# Designing a minibinder for a streptococcal DUF551 protein

The target is a DUF551 domain-containing protein from Streptococcus.

Target sequence: MKWNKLTKRTLTDEEKELYPNCDFMWDGNTPDIGERVLVFSYGEVEVDTWEDFGANGVGFENYDDEVIYWMSLPGSPVEELE

Starting binder, 93 residues: NLPSVAEIEAMSHDEKVAFVKAELQKVVDAIEDPEVRAQAQRRFDLSSKNVAKRIAFKNSKIDAAGGSKEEQAAAKREVVRQQIEMGAKILLQ

The two are predicted to dock like this:
């Protein structure tokens, strides 16, 4: 398993039309829309969801930083029982 | 001290955003060490750009989920609380 590094880049001309309320895009290997993942942001590992905010861009729902790392959630260590 | 459900419901979107930012600025301003405060201020400047976006997104999900007016209002107050709690955690790390 490996952390995926995301950095900020400026928008392309096409992206400026799609995301008029956003001034950057995340550059790198991104999760899928709606995917819950581990996120490393501001020195902590948290869970967050990669979302489409429409005119406000695309990115993690709750966490932001200059650089963000993410990786897929691991499987459960135990089977959940009743 | 978070405003009541009724007080939050009476706020416009812009008022909610301003309230969250003001509460987070108070967190930064309460830091005594100048270097730690300066770092927290930089984090606040970066993260506060997205407060409006996060509140709008979370509220739109609440609107789409259905439920009673009372449930929606309570959930929208919880969004405000979570933005302050999460923001403060980030600022103080």
């Amino acid at each position: 398993m490996k952390w995926n590094k995301l950095t900020k880049r400026t928008l392309t001309d096409e992206e400026k039309e799609l995301y008029p309320n956003c001034d950057f895009m995340w550059d790198g290997n991104t999760p899928d829309i709606g995917e819950r993942v581990l996120v490393f942001s501001y020195g902590e590992v948290e869970v967050d969801t990669w979302e489409d905010f429409g005119a406000n861009g695309v990115g993690f729902e709750n966490y932001d930083d200059e650089v963000i790392y993410w990786m897929s959630l691991p499987g459960s260590p135990v089977e959940e029982l009743e | 001290n978070l405003p009541s459900v009724a007080e939050i419901e009476a706020m416009s979107h812009d008022e909610k955003v301003a309230f969250v930012k003001a509460e987070l600025q108070k967190v930064v301003d309460a830091i005594e060490d100048p270097e730690v405060r300066a770092q927290a201020q930089r984090r606040f400047d970066l993260s506060s750009k997205n407060v409006a976006k996060r509140i709008a997104f979370k509220n739109s999900k609440i609107d789409a989920a259905g439920g009673s007016k009372e449930e929606q209002a309570a959930a929208k107050r919880e969004v405000v609380r979570q933005q302050i709690e999460m923001g403060a955690k980030i600022l103080l790390q």

Every structure and outcome here is a computed prediction, and none comes from a laboratory measurement.

## The face of helix 3

Binder Phe57, on helix 3, rests against the target's Glu51, Phe53 and Glu61. If we introduce F57W, should we expect the binder to improve?

Prediction: No, expect a large decline from the parent, the best design so far. The variant cannot be placed reliably on the target. Tryptophan keeps the aromatic character, so its larger double ring may simply not fit.

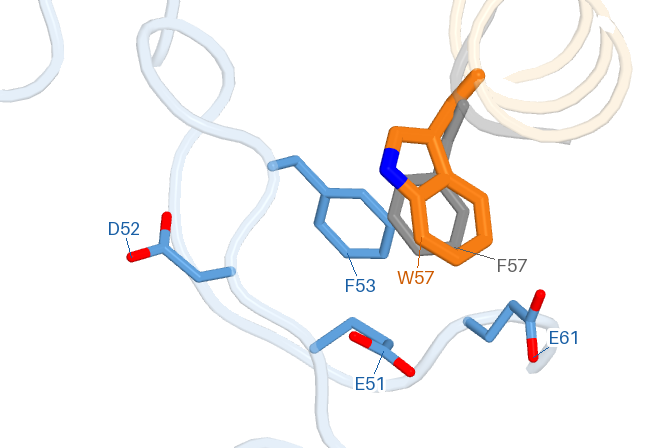
F57W beside target Glu51, Asp52, Phe53 and Glu61, with the old side chain gray, the new one orange and target residues blue. In every panel, a dashed line is a polar contact in that particular model; the discussion ignores those that don't recur across predictions.

Binder Arg43 touches target Tyr42, while binder Lys53 lies against target Phe53 and Asn56. How would R43Q and K53R together change the binder's engagement with the target?

Prediction: They weaken engagement, and the bound arrangement becomes uncertain. R43Q removes a positive charge facing an acidic target, and K53R swaps an amine for a broader guanidinium group. Either could be responsible.

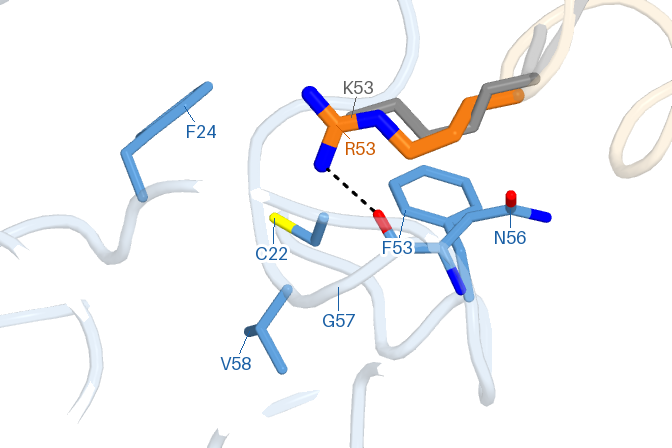
K53R with target Phe53, Asn56 and nearby residues.

## Helix 4 and the chain ends

Binder Asn1 has no lasting contact with the target, and Met86, on helix 4, sits against target Asn62 and Tyr63. Does combining N1P with M86I render the binder less effective?

Prediction: No, more effective, and this variant becomes the parent. Pro1 makes no consistent contact either, while Ile86 keeps both of methionine's partners. A compact, less flexible hydrophobic side chain may suit the spot, but the contacts do not explain the gain, and neither mutation is tested alone.

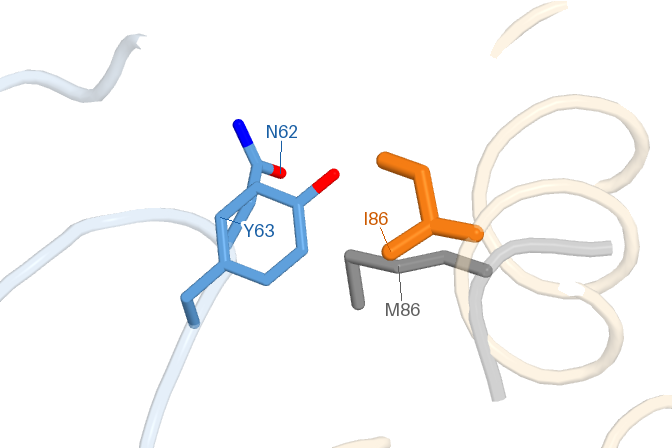
M86I next to target Asn62 and Tyr63.

In the new parent, the terminal Gln93 hydrogen-bonds to the backbone of target Tyr42 and leans on Glu44. Would you expect Q93V to help this binder engage the target?

Prediction: No, engagement seems about the same, and the parent keeps Gln93. Valine still touches Glu44 but cannot form the side-chain hydrogen bond, which suggests that this bond is dispensable.

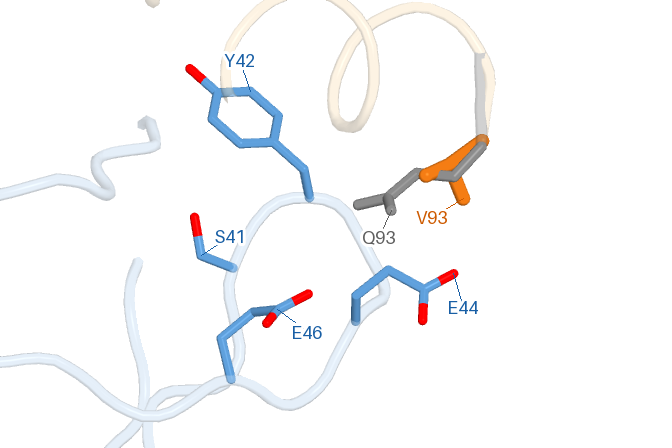
Q93V near target Ser41, Tyr42, Glu44 and Glu46.

At the same position, where glutamine meets the target's Tyr42 backbone and Glu44, is Q93M likely to strengthen binding?

Prediction: No, it probably weakens it. Like valine, methionine keeps the Glu44 contact and gives up the hydrogen bond, so contacts alone cannot account for the difference. A long, flexible nonpolar chain may be harder to accommodate at this polar edge.

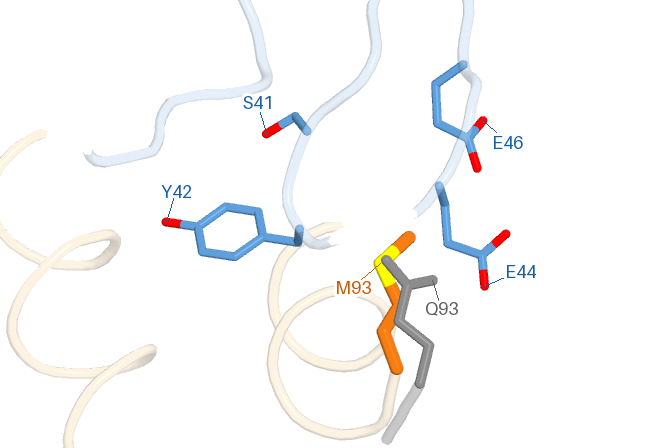
Q93M near target Ser41, Tyr42, Glu44 and Glu46.

Binder Ile90, on helix 4, nestles against target Tyr42 and Tyr63. Is it true that I90V would leave binding unaffected?

Prediction: No, binding would drop. Valine reaches both tyrosines, and binder Arg54 even gains a hydrogen bond to the backbone of target Glu61. With one carbon fewer, however, valine probably fills the space beside the two rings less completely.

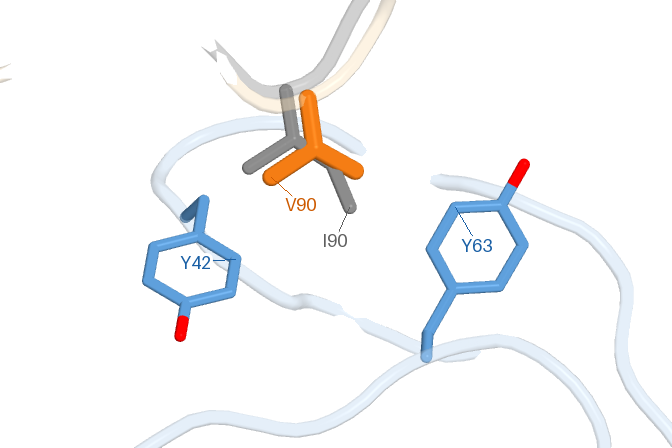
I90V against target Tyr42 and Tyr63.

## Around the target's Tyr42 and Glu61–Glu66 loops

Binder Arg43 now both touches target Tyr42 and hydrogen-bonds to its backbone, while binder Ile86 meets target Asn62 and Tyr63. If we introduce R43W and I86H, should we expect an improvement?

Prediction: No, expect a steep decline, with no dependable model of the complex. Tryptophan lacks arginine's charge and flexible reach, and histidine puts a polar ring where a hydrocarbon sat. Their effects cannot be separated.

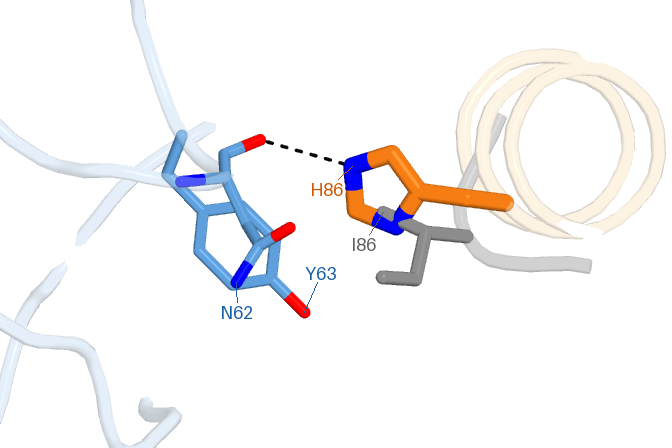
I86H beside target Asn62 and Tyr63.

Binder Arg54 touches target Asn62 and forms a salt bridge with Asp64. Binder Lys89 forms another with target Glu46. How would R54H and K89E change engagement?

Prediction: They weaken it greatly, leaving the binder's position unresolved. Histidine is shorter than arginine and mostly neutral, and glutamate would face Glu46 with a like charge. Losing two charge pairs at once is a plausible cause.

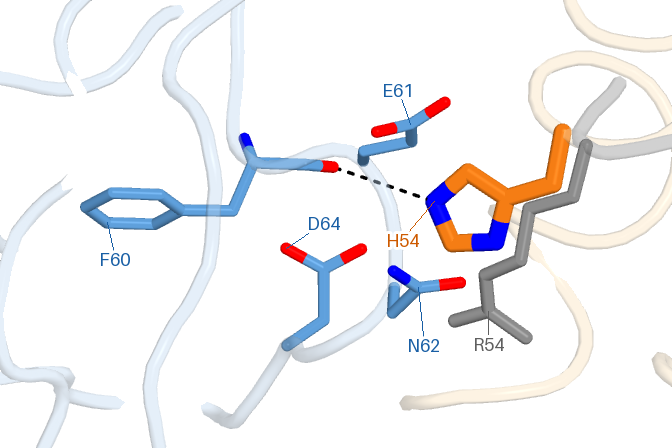
R54H with target Phe60, Glu61, Asn62 and Asp64.

Binder Ser47, on helix 3, only grazes target Tyr42 and Asp64. Does S47H render the binder less effective?

Prediction: No, more effective, and His47 is carried forward in the new parent. Histidine lies against Asp64 and hydrogen-bonds to it. Its ring seems to span a gap that serine leaves open, bringing a hydrogen-bond donor to the carboxylate.

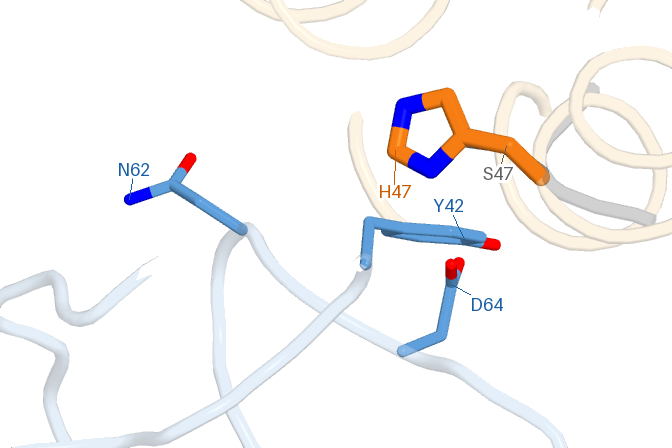
S47H among target Tyr42, Asn62 and Asp64.

Binder Ile90 contacts target Tyr42 and Tyr63, and binder Gln93 meets the target's Tyr42 backbone and Glu44. Would you expect I90T with Q93H to help engagement?

Prediction: No, the pair should hinder it severely. Thr90 retains only Tyr42, His93 retains only Glu44, and binder His47 no longer sits snugly against target Asp64. A smaller, polar residue at 90 would fit the decline seen with valine, though Q93H may contribute too.

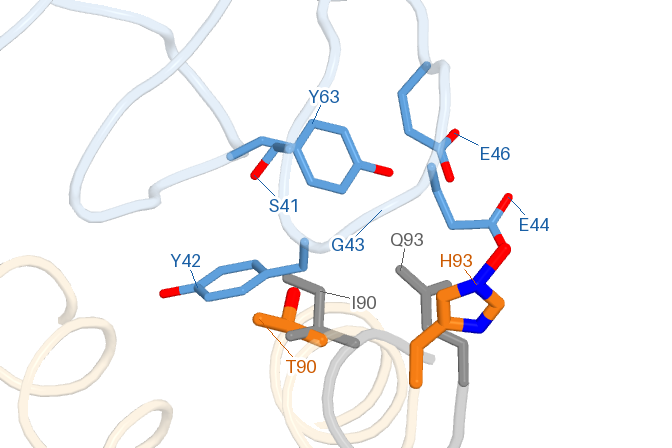
I90T and Q93H with target Tyr42, Glu44, Tyr63 and their neighbors.

Binder Leu46, on helix 3, lies across target Tyr42, Asp65 and Glu66. Is L46E likely to strengthen binding?

Prediction: No, it probably weakens it. The glutamate gains a salt bridge with target Lys8, but it also comes close to the negative charge of Glu66 and gives up leucine's packing. One new charge pair apparently does not cover those costs.

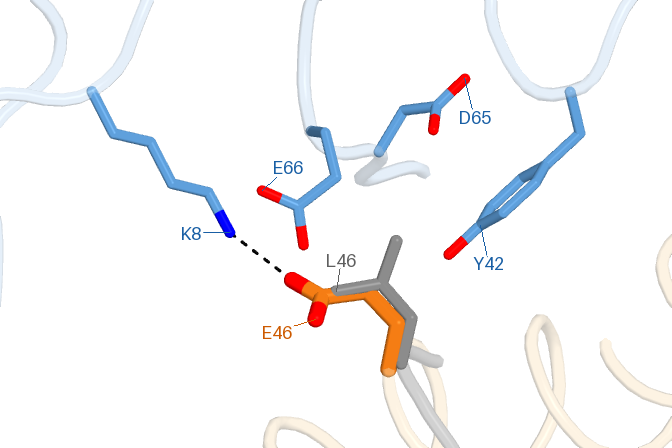
L46E among target Lys8, Tyr42, Asp65 and Glu66.

Binder Ile86 sits against target Asn62 and Tyr63. Is it true that I86Y would leave binding unaffected?

Prediction: No, binding would drop sharply. The new tyrosine touches Asn62 but misses Tyr63. Elsewhere, binder His47 loses its packing with target Asp64, and binder Gln93 its hydrogen bond to the target's Tyr42 backbone. These distant losses suggest that the bulky ring shifts the binder out of position.

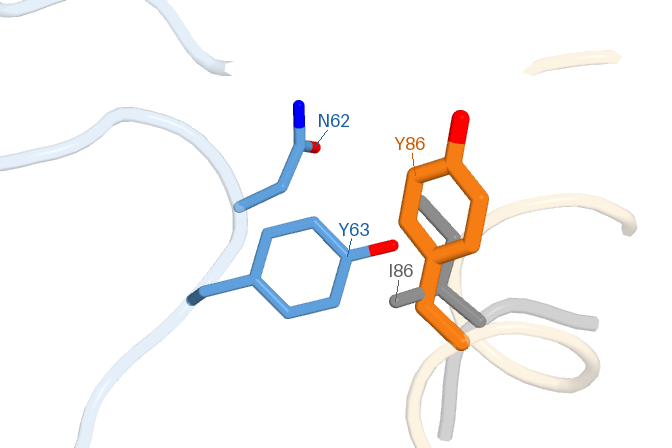
I86Y next to target Asn62 and Tyr63.

## Hydrophobic contacts and their polar neighbors

Binder Leu46 covers target Tyr42, Asp65 and Glu66, and binder Phe57 covers target Glu51, Phe53 and Glu61. If we introduce L46V and F57L, should we expect the binder to improve?

Prediction: No, expect a large decline. Val46 merely brushes Tyr42 and Asp64, and Leu57 keeps Glu51 and Phe53 but loses Glu61. Binder Lys61 gains a salt bridge with target Glu51, while the binder's His47 packing and Gln93 hydrogen bond disappear. Shrinking two hydrophobic side chains together probably loosens the fit.

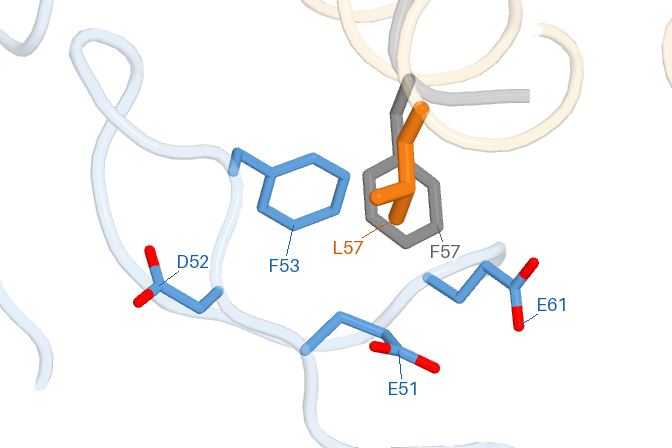
F57L with target Glu51, Asp52, Phe53 and Glu61.

On helix 4, binder Gln83 scarcely reaches target Asn62, whereas Ile90 contacts both target Tyr42 and Tyr63. How would Q83H with I90L change engagement?

Prediction: The pair weakens it greatly. His83 only skims Glu61 and Asn62, and Leu90 keeps both tyrosines. Binder Arg54 gains hydrogen bonds to the backbone of target Phe60 and Tyr63, but the binder's His47 packing and Gln93 hydrogen bond are again lost. Leucine's different branching may alter how the helix sits, although Q83H cannot be ruled out.

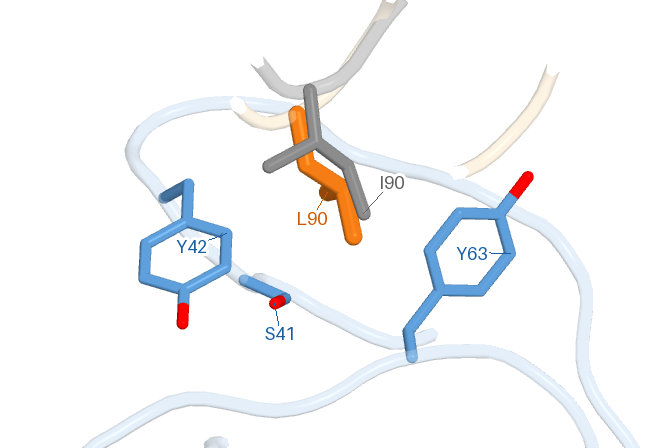
I90L beside target Ser41, Tyr42 and Tyr63.

Binder Arg54 touches target Asn62 and pairs with Asp64, while binder Phe57 meets target Glu51, Phe53 and Glu61. Do R54H and F57I together render the binder less effective?

Prediction: Yes, far less effective. His54 keeps Asn62 and hydrogen-bonds to Asp64 and the Glu61 backbone, but the salt bridge is gone. Ile57 touches only Phe53.

Nearby, binder Asn50 trades its hydrogen bond to target Asp64 for simple contact, binder Lys53 leaves target Asn56, and binder Lys61 forms salt bridges with target Glu51 and Glu61. The new polar contacts seem unable to replace what arginine and phenylalanine provide together.

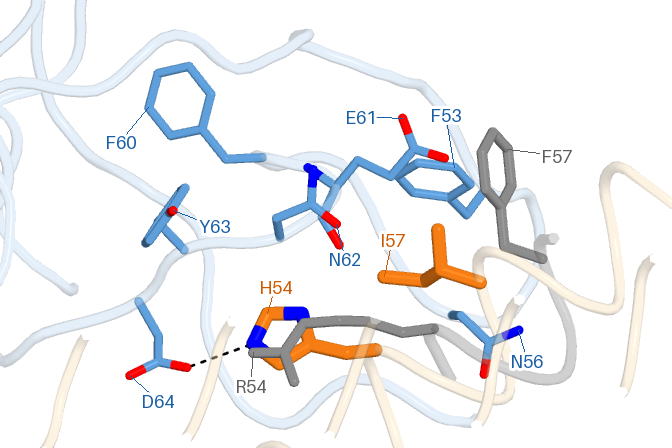
R54H and F57I with target Phe53, Glu61, Asn62, Asp64 and surrounding residues.

Binder Arg54 and Ile86 both touch target Asn62, with the arginine also bridging to Asp64 and the isoleucine meeting Tyr63. Would you expect R54A with I86H to help engagement?

Prediction: No, they should hinder it greatly. Ala54 has no persistent contact, while His86 keeps both partners and adds a hydrogen bond to the Asn62 backbone. Binder His47 and Lys58 lose their packing with target Asp64 and Glu61, respectively. The missing salt bridge is a reasonable suspect, but histidine may also fit poorly at 86.

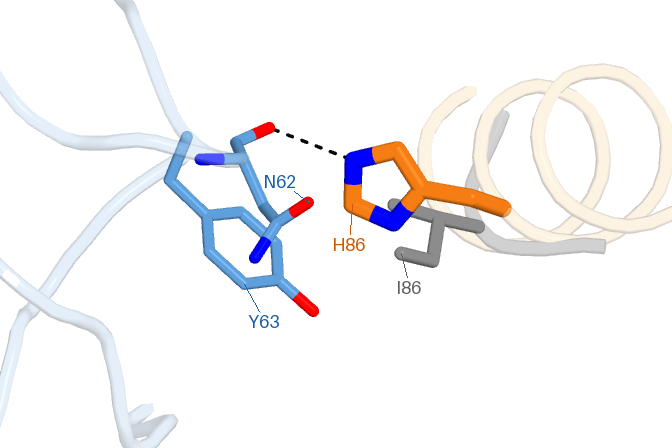
I86H with target Asn62 and Tyr63.

## Partners for the target's Glu46, Tyr42 and Asp64

Binder Lys89 forms a salt bridge with target Glu46 and, in this parent, a hydrogen bond with Tyr63. Is K89R likely to strengthen binding?

Prediction: No, it is probably neutral, and the parent keeps Lys89. Arginine makes both of the same interactions, suggesting that a long, positively charged side chain of either shape will serve.

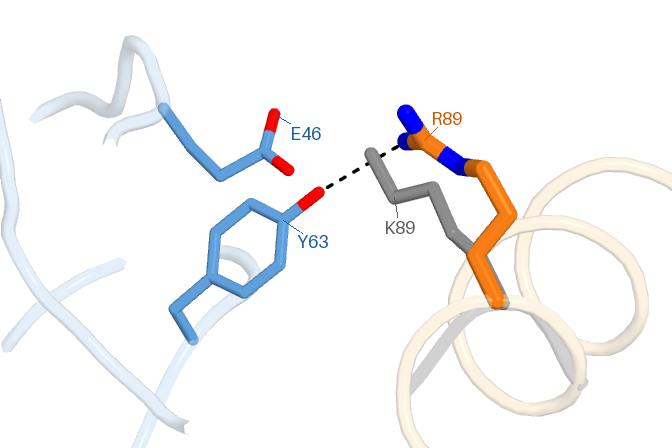
K89R with target Glu46 and Tyr63.

Binder Arg43 touches target Tyr42 and hydrogen-bonds to its backbone, while binder His47 both touches and hydrogen-bonds to target Asp64. Is it true that R43Q with H47K would leave binding unaffected?

Prediction: No, binding would drop steeply, and no trustworthy bound arrangement emerges. Lysine could in principle pair with Asp64, but may not reproduce the fit of histidine's ring. R43Q also appears in an earlier weakened variant, so the loss cannot be assigned to H47K alone.

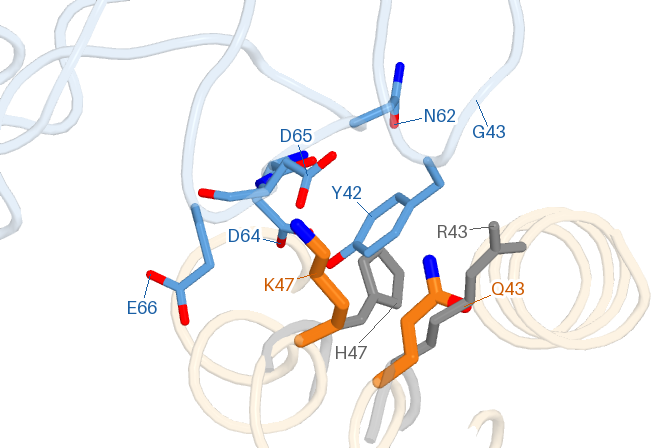
H47K and R43Q laid onto the parent's pose, with target Tyr42, Asp64 and nearby loop residues.

## What this target wants from a binder

The best design carries N1P, S47H and M86I. It has a confidently modelled interface and is predicted to bind far better than the starting binder.

Final sequence: PLPSVAEIEAMSHDEKVAFVKAELQKVVDAIEDPEVRAQAQRRFDLHSKNVAKRIAFKNSKIDAAGGSKEEQAAAKREVVRQQIEIGAKILLQ

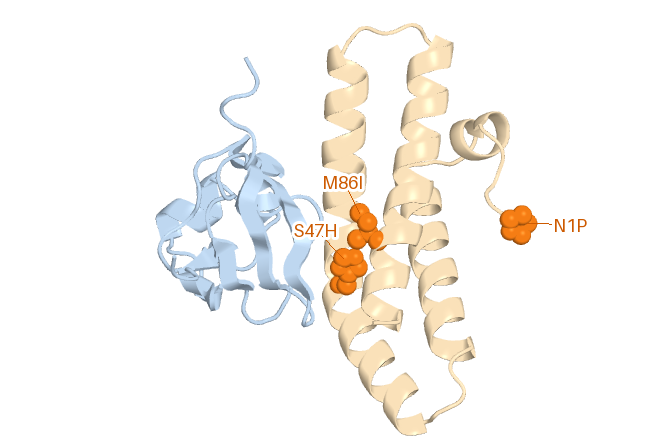
The final complex, with the target pale blue, the binder pale orange and the side chains that differ from the start as orange spheres.

The predictions favor closely fitted hydrophobic side chains against the target's aromatic residues. On binder helix 3, these are Leu46 beside target Tyr42 and Phe57 beside target Phe53. On helix 4, they are Ile86 against target Tyr63 and Ile90 against both tyrosines. Size seems to matter in both directions, since larger rings at 57 and 86 and a smaller side chain at 90 each lower predicted binding.

Around this core, the predictions favor hydrogen-bond donors and positive charges. Binder His47, Asn50 and Arg54 converge on target Asp64, binder Lys58 pairs with target Glu61, and either lysine or arginine at 89 pairs with target Glu46. Binder Arg43 holds the target's Tyr42 backbone. Every variant replacing Arg43 or Arg54 is predicted to be weaker, though each also carries a second mutation. Binder position 93 accepts glutamine or valine, but methionine is disfavored.

The predictions argue against placing an acidic side chain near the target's carboxylates, and against trading a good fit for an extra polar contact. The clearest single gain, S47H, comes where a small residue hardly reaches the target and a larger one adds both packing and a hydrogen bond.